Reading substitutions in a minibinder against a lipocalin-like protein

The target is a lipocalin-like domain-containing protein from Hymenobacter.

Target sequence: MRLVFVLLMVGSLMSCQKDSTAASAAALLPGDWYQQSVTFYHYDLEGRLRSEQTSPSGPHNKLMVTDSTIAYYSDISSGPGPGPTPGQWVVRRYSLQGDTIRYVNDGRPEVIKEISAHRLVLHHPGRAAITPGFSTGYSEHDATYTR

Starting minibinder: MKIKNLKIAKVKALEATIEGNELTIKVKKKDYKKVLKKIIKHASKLSSSDIAMLIILTKEGKDYYELVIKLLNSEDSVIKSLKEKSPELLDFLQ

Structure prediction before any mutation:
């Protein structure tokens, strides 16, 4: 009885979750998203988490997402001068493969870790870090957006 | 070189010029978001094989935004690409 109950529960959850998550991501991803924070993770060479730090984002960082493009806005380093800081949109074509965002000319995918009507967490996989003279790990980060 | 009567996304630009492969436009502040969203939405059509990154520099003026728009990794200007691949964005070009 316990084994049959567990199998039914797992099968039900996995099926609903997969179908619902995929449909939700494609339907929810387009729109304007405002960056709130970035969480940095550092792992050692054994894959153990060594540090986790969340920092607030810059005040204007945001995404504008269409069905085929993602535009990221950030401030440009400003010279002297009053008024609003000049900005830059970098627009890339993307495709969504499950929860993975792939850019055509950029080999670094971004993974949708969380998405709802008002919240988006994008995971940015890291590279192996190289620390001179000693072993190192790798760093990756999550960017958290709201709307 | 000035471009007369340029409309992007049904919005008439206050001023439009091409310098090299960069398109510079000025739009009223009320129209900025609409124009920006349409350009971003159609950006995937502006590159034929490998999407070049589209860069849009913004400068806020008193009553307008100035947008400098270019395709990276492409020798074509944005206006040429719009004419060829997304002409519906350029309604009523001369």
């Amino acid at each position: 009885m316990r084994l049959v109950f567990v199998l039914l529960m797992v099968g039900s959850l996995m099926s609903c979750q997969k179908d619902s998550t995929a449909a939700s991501a494609a339907a929810l991803l387009p729109g304007d998203w405002y960056q709130q924070s970035v969480t940095f993770y550092h792992y050692d060479l054994e894959g153990r988490l060594r540090s986790e730090q969340t920092s607030p984002s810059g005040p204007h960082n945001k995404l504008m997402v269409t069905d085929s493009t993602i535009a990221y806005y950030s401030d440009i380093s400003s010279g002297p001068g009053p008024g609003p800081t000049p900005g830059q949109w970098v627009v890339r074509r993307y495709s969504l493969q499950g929860d993975t965002i792939r850019y055509v000319n950029d080999g670094r995918p971004e993974v949708i870790k969380e998405i709802s009507a008002h919240r988006l967490v994008l995971h940015h996989p890291g590279r192996a870090a190289i620390t001179p003279g000693f072993s190192t790990g790798y760093s990756e980060h999550d960017a958290t957006y709201t709307r | 070189m000035k471009i007369k009567n340029l409309k992007i996304a049904k919005v008439k630009a206050l001023e439009a010029t091409i310098e090299g492969n960069e398109l510079t436009i000025k739009v009223k502040k009320k129209d900025y978001k609409k124009v920006l969203k349409k350009i971003i939405k159609h950006a995937s059509k502006l590159s034929s094989s490998d999407i070049a990154m589209l860069i849009i520099l913004t400068k806020e003026g008193k009553d307008y935004y100035e947008l400098v728009i270019k395709l990276l990794n492409s020798e074509d200007s944005v206006i040429k690409s719009l004419k060829e691949k997304s002409p519906e964005l350029l309604d009523f070009l001369q």

Structures and effects alike are computed rather than measured, each effect reflecting how a model rates the interface it predicts.

What does T58Q, in the binder's third strand, do to the starting design?

Prediction: It is predicted to improve binding, and this mutant becomes the current lead. Threonine hydrogen-bonds only to the backbone of target G87. Glutamine keeps the backbone pairing while also packing against target Y73 and hydrogen-bonding to target W89. Its longer reach seems to outweigh the loss of binder K37's salt bridge to target D32 and some packing on target Q88.

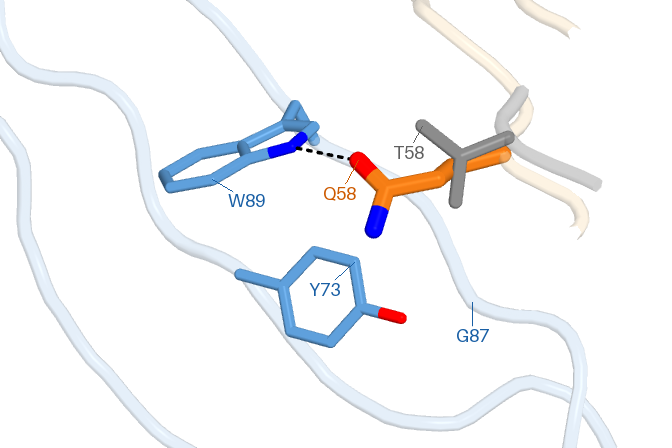
T58Q beside target Y73, G87 and W89, with the old side chain gray, the new one orange and target residues blue. Each close-up shows one of several predicted models, with close polar atoms joined by dashes; some don't hold up in repeat predictions, and the text doesn't count them.

How does L36A, in the binder's first helix, fare?

Prediction: Predicted affinity is far lower, so the lead stands. Leucine lies against target M64 and W89, whereas the alanine mutant cannot be placed reliably on the target. A lone methyl group probably cannot cover this hydrophobic patch.

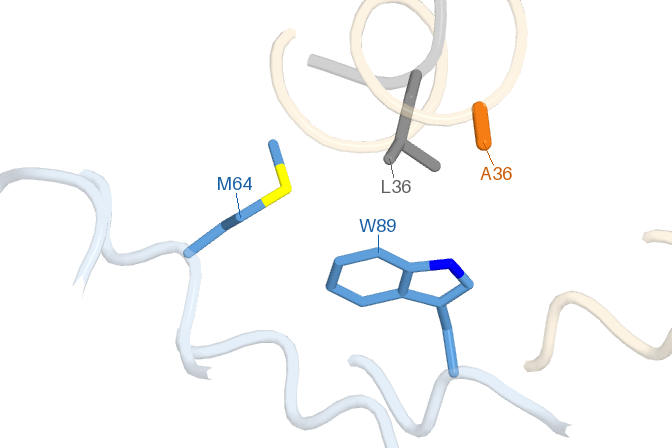
L36A with target M64 and W89.

What follows from I51G, in a binder loop?

Prediction: The substitution is predicted to strengthen binding and joins T58Q in the current lead. Isoleucine has no lasting contact with the target, while glycine makes a backbone hydrogen bond to target N105. Shedding the branched side chain may let the loop settle more comfortably.

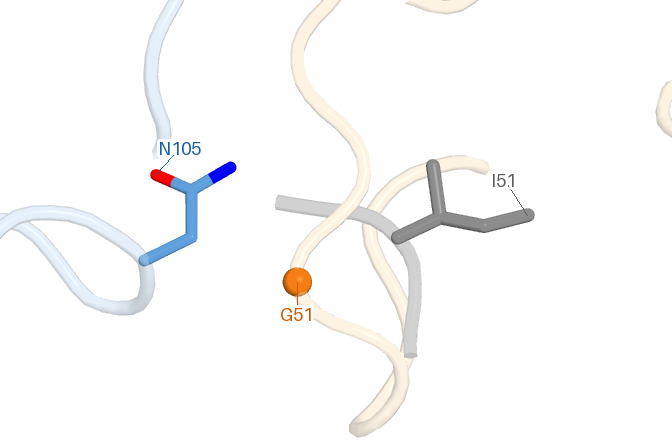
I51G with target N105.

What does L36A do in this new background?

Prediction: Again it is predicted to impair binding severely, and it is dropped. Alanine leaves target M64 and only grazes target W89. Binder I40 now packs on that tryptophan, but the helix loses its salt bridge to target D32 and hydrogen bonds to target T69 and R93. The leucine appears to seat the whole helix.

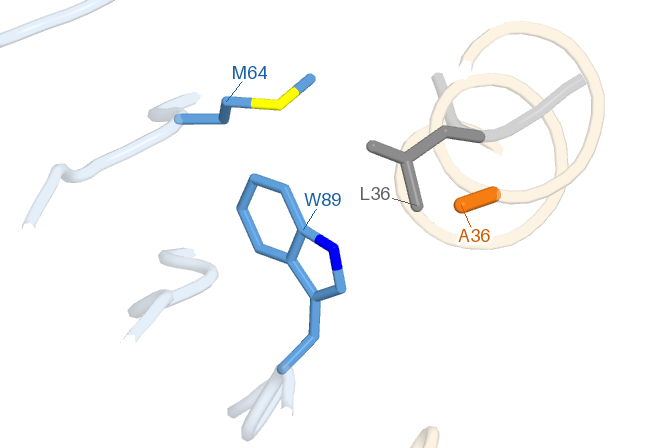
L36A near target M64 and W89.

How about A52S, at the next position along the loop from the glycine?

Prediction: Predicted affinity is essentially unchanged, and the lead stays. Alanine merely brushes target N105, while serine forms a backbone hydrogen bond with it. An extra bond in a loop may gain little, since it can simply replace one to water.

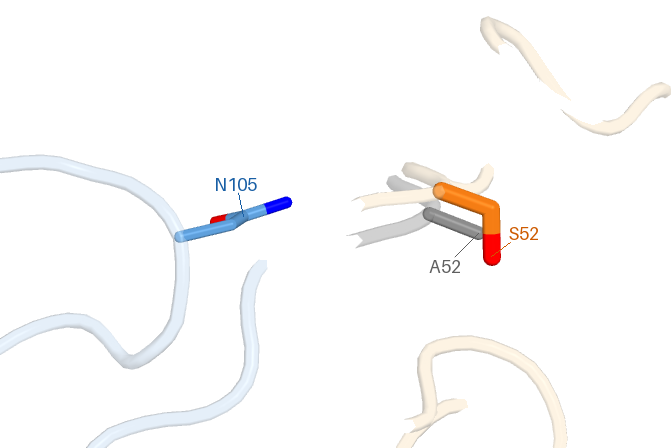
A52S with target N105.

What happens with Q58W in the third strand?

Prediction: This mutant is predicted to weaken binding drastically and is set aside. Glutamine engages target Y73, G87 and W89, but with tryptophan no dependable binding arrangement emerges. The rigid double ring is probably too bulky for a site that accommodates a slender polar chain.

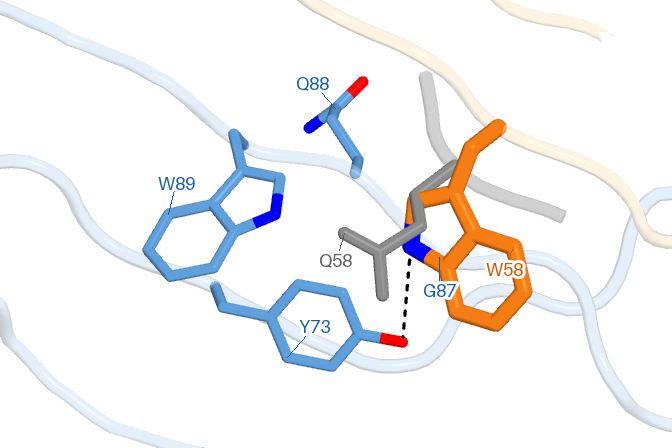
Q58W among target Y73, G87, Q88 and W89.

What is the effect of Y32I, in the first helix?

Prediction: Binding is predicted to stay about the same, so tyrosine remains. Its hydrogen bond to target W89 disappears, and isoleucine finds no regular partner. Binder K37 also leaves target M64, and binder S44 loses its hydrogen bond to target R93. These contacts seem dispensable.

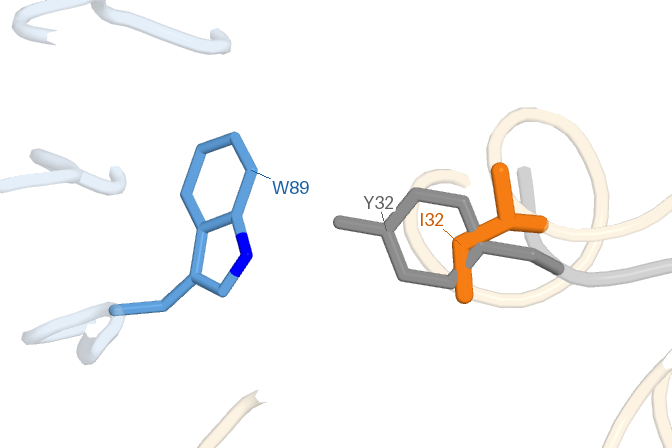
Y32I with target W89.

How does K37R/E75D, altering the first helix and a loop, compare?

Prediction: Predicted affinity is higher, and both substitutions enter the current lead. Lysine only packs on target M64, whereas arginine also forms a salt bridge with target D32. Binder residue 75 stays clear of the target in either form, and the hydrogen bonds from binder Y32 and S44 lapse. Arginine is the more visible change, but the pair does not establish which substitution helps.

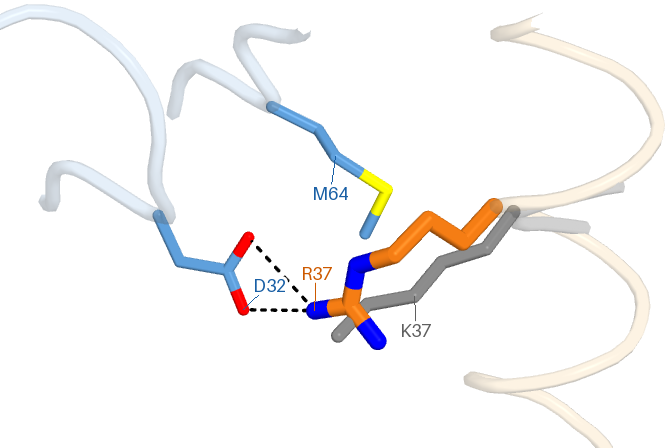
K37R with target D32 and M64.

What comes of S49D, in the loop after the first helix?

Prediction: No appreciable change in binding is predicted, and the lead is retained. Neither serine nor aspartate holds a contact with the target, so the new charge probably faces solvent. Binder A43 stops packing on target V91 at no evident cost.

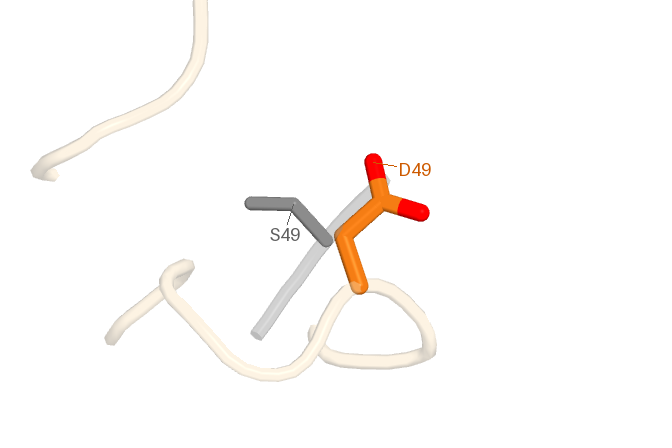
S49D, with no target residue close enough to be drawn.

What does G51I, the reversal of an earlier substitution, do now?

Prediction: It is predicted to impair binding, so glycine stays. In the current lead, glycine only skims target N105. Isoleucine makes a backbone hydrogen bond to target R93, binder L46 and S49 add others to target R93 and N105, and binder A43 leaves target V91. The added bonds do not explain the decline, though both comparisons favor glycine, perhaps for the backbone shapes it allows.

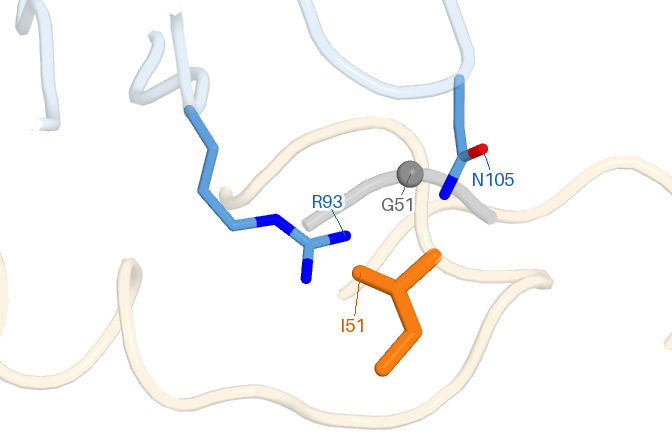
G51I with target R93 and N105.

How does the loop pair S49D/D50E fare?

Prediction: Predicted affinity holds roughly level, and neither substitution is adopted. Binder residue 49 remains unengaged, while D50's faint touch on target V104 vanishes with glutamate. Binder A43 again leaves target V91. These loop side chains seem peripheral.

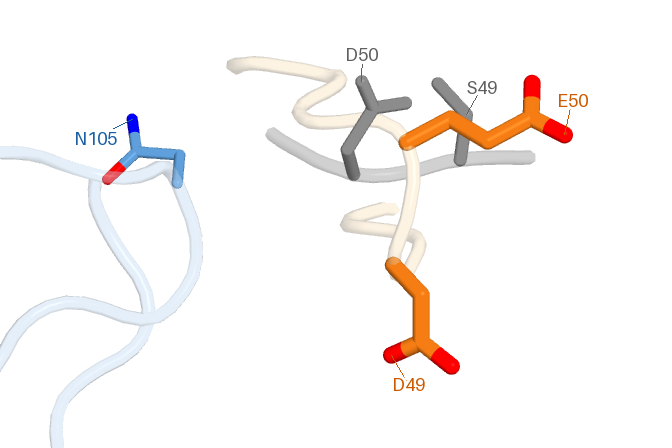
S49D/D50E with target N105.

What about L54I, in the third strand?

Prediction: The mutant is predicted to weaken binding and is not kept. Both isomers pair backbones with target V91 and pack against it, but binder A43 loses that valine and binder M53 loses target V90. Branching next to the backbone may disturb neighboring side chains, with the M53 loss the more telling, since A43's has been tolerated before.

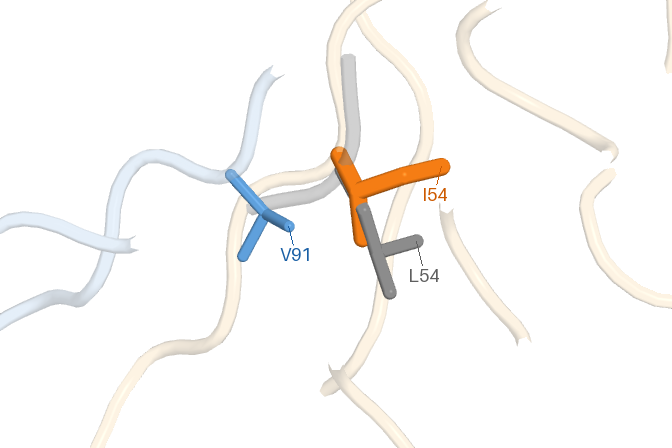
L54I with target V91.

What results from R37L in the first helix?

Prediction: Binding is predicted to be much the same, and arginine stays in the lead. Leucine gives up the salt bridge to target D32 but still packs on target M64, which binder K33 now joins. The salt bridge thus looks replaceable, a caution against crediting it for the earlier gain.

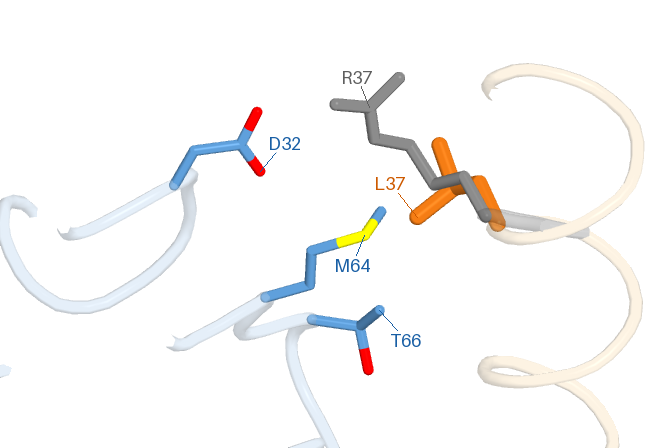
R37L with target D32, M64 and T66.

How does I40R, one helical turn further on, compare?

Prediction: Predicted affinity is much lower, and the lead is unchanged. Isoleucine nestles among target M64, A71 and V91, with a backbone hydrogen bond to target T69. With arginine the binder shifts, forming a salt bridge to target E52 instead. Binder L36 leaves target M64, and binder K33 and R37 release target D32. The hydrophobic site probably cannot accept a long, charged side chain.

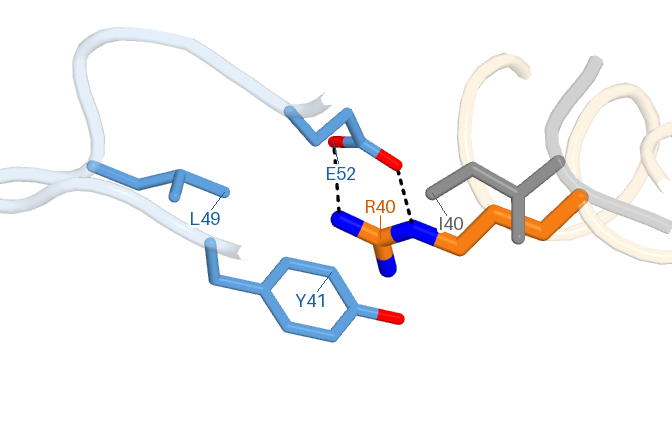
I40R with target Y41, L49 and E52, the old binder laid onto the new pose.

What does D50L/Q58E, spanning the loop and third strand, do?

Prediction: The pair is predicted to impair binding and is discarded. Leucine loses aspartate's light touch on target V104, while glutamate preserves glutamine's contacts with target Y73, G87 and W89. Binder I56 and L57 gain packing on target V91 and Q88, and binder E60 leaves target P84. The contacts give no clear cause. A charge among aromatic rings or an exposed leucine could each be costly, and neither is tested alone.

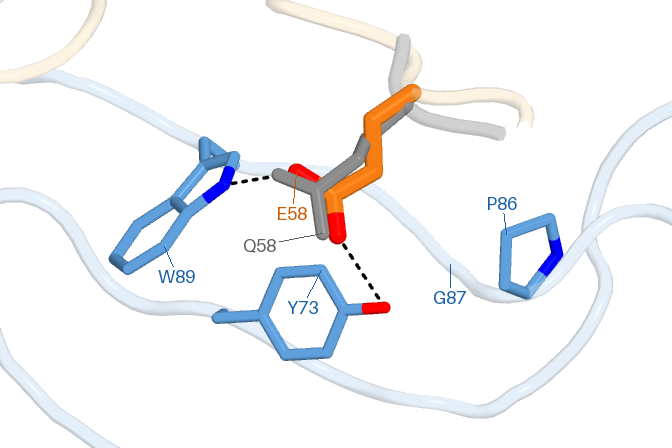
Q58E with target Y73, P86, G87 and W89.

What is the effect of K41Q/I56G, in the first helix and third strand?

Prediction: Binding is predicted to weaken greatly, so the lead stands. Binder residue 41 only brushes the target either way. Isoleucine pairs backbones with target W89 and packs on it, whereas glycine just grazes target G87 and Q88. The strand slips by one residue, with binder M53 and I55 taking over the pairing to target V91 and W89 from L54 and I56. Glycine, a poor strand former with no side chain, is the likelier cause, though it is not isolated.

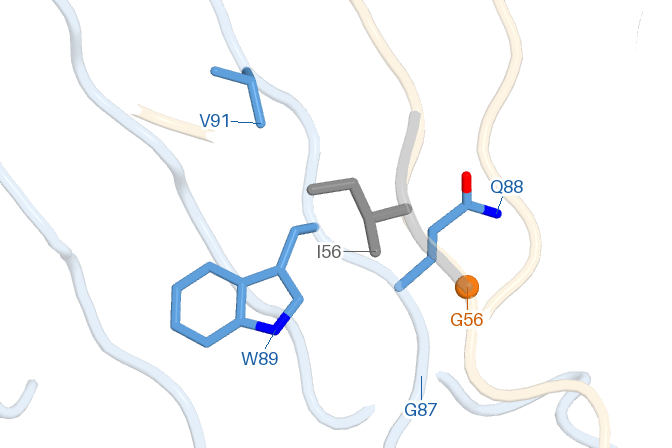
I56G with target G87, Q88, W89 and V91.

The best design overall carries K37R/I51G/T58Q/E75D. Its predicted affinity is far higher than the starting design's, and its interface is modelled with confidence.

Final sequence: MKIKNLKIAKVKALEATIEGNELTIKVKKKDYKKVLRKIIKHASKLSSSDGAMLIILQKEGKDYYELVIKLLNSDDSVIKSLKEKSPELLDFLQ

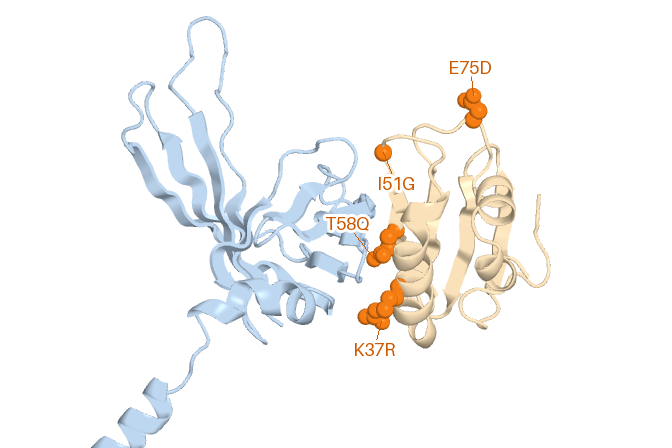
The final complex, target pale blue and binder pale orange, with side chains that differ from the start as orange spheres.

The predictions favor a binder whose strand pairs with the target's backbone at G87, W89 and V91, while a helix covers the hydrophobic surface of target M64, A71, W89 and V91. The helix needs substantial nonpolar side chains, as in L36 and I40. The strand does best with leucine at 54, isoleucine retained at 56, and glutamine at 58 reaching target Y73 and W89. Glycine suits loop position 51. Binder K33 and R37 meet target D32, although leucine serves about as well at 37, and positions 32, 49 and 52 tolerate the changes tried.

The predictions argue against shrinking binder residue 36, putting a charge at 40, isoleucine at 51 or 54, a bulky ring at 58, and probably glycine at 56. Extra loop hydrogen bonds are no sure gain, and well-fitted packing with the strand in register appears to matter more.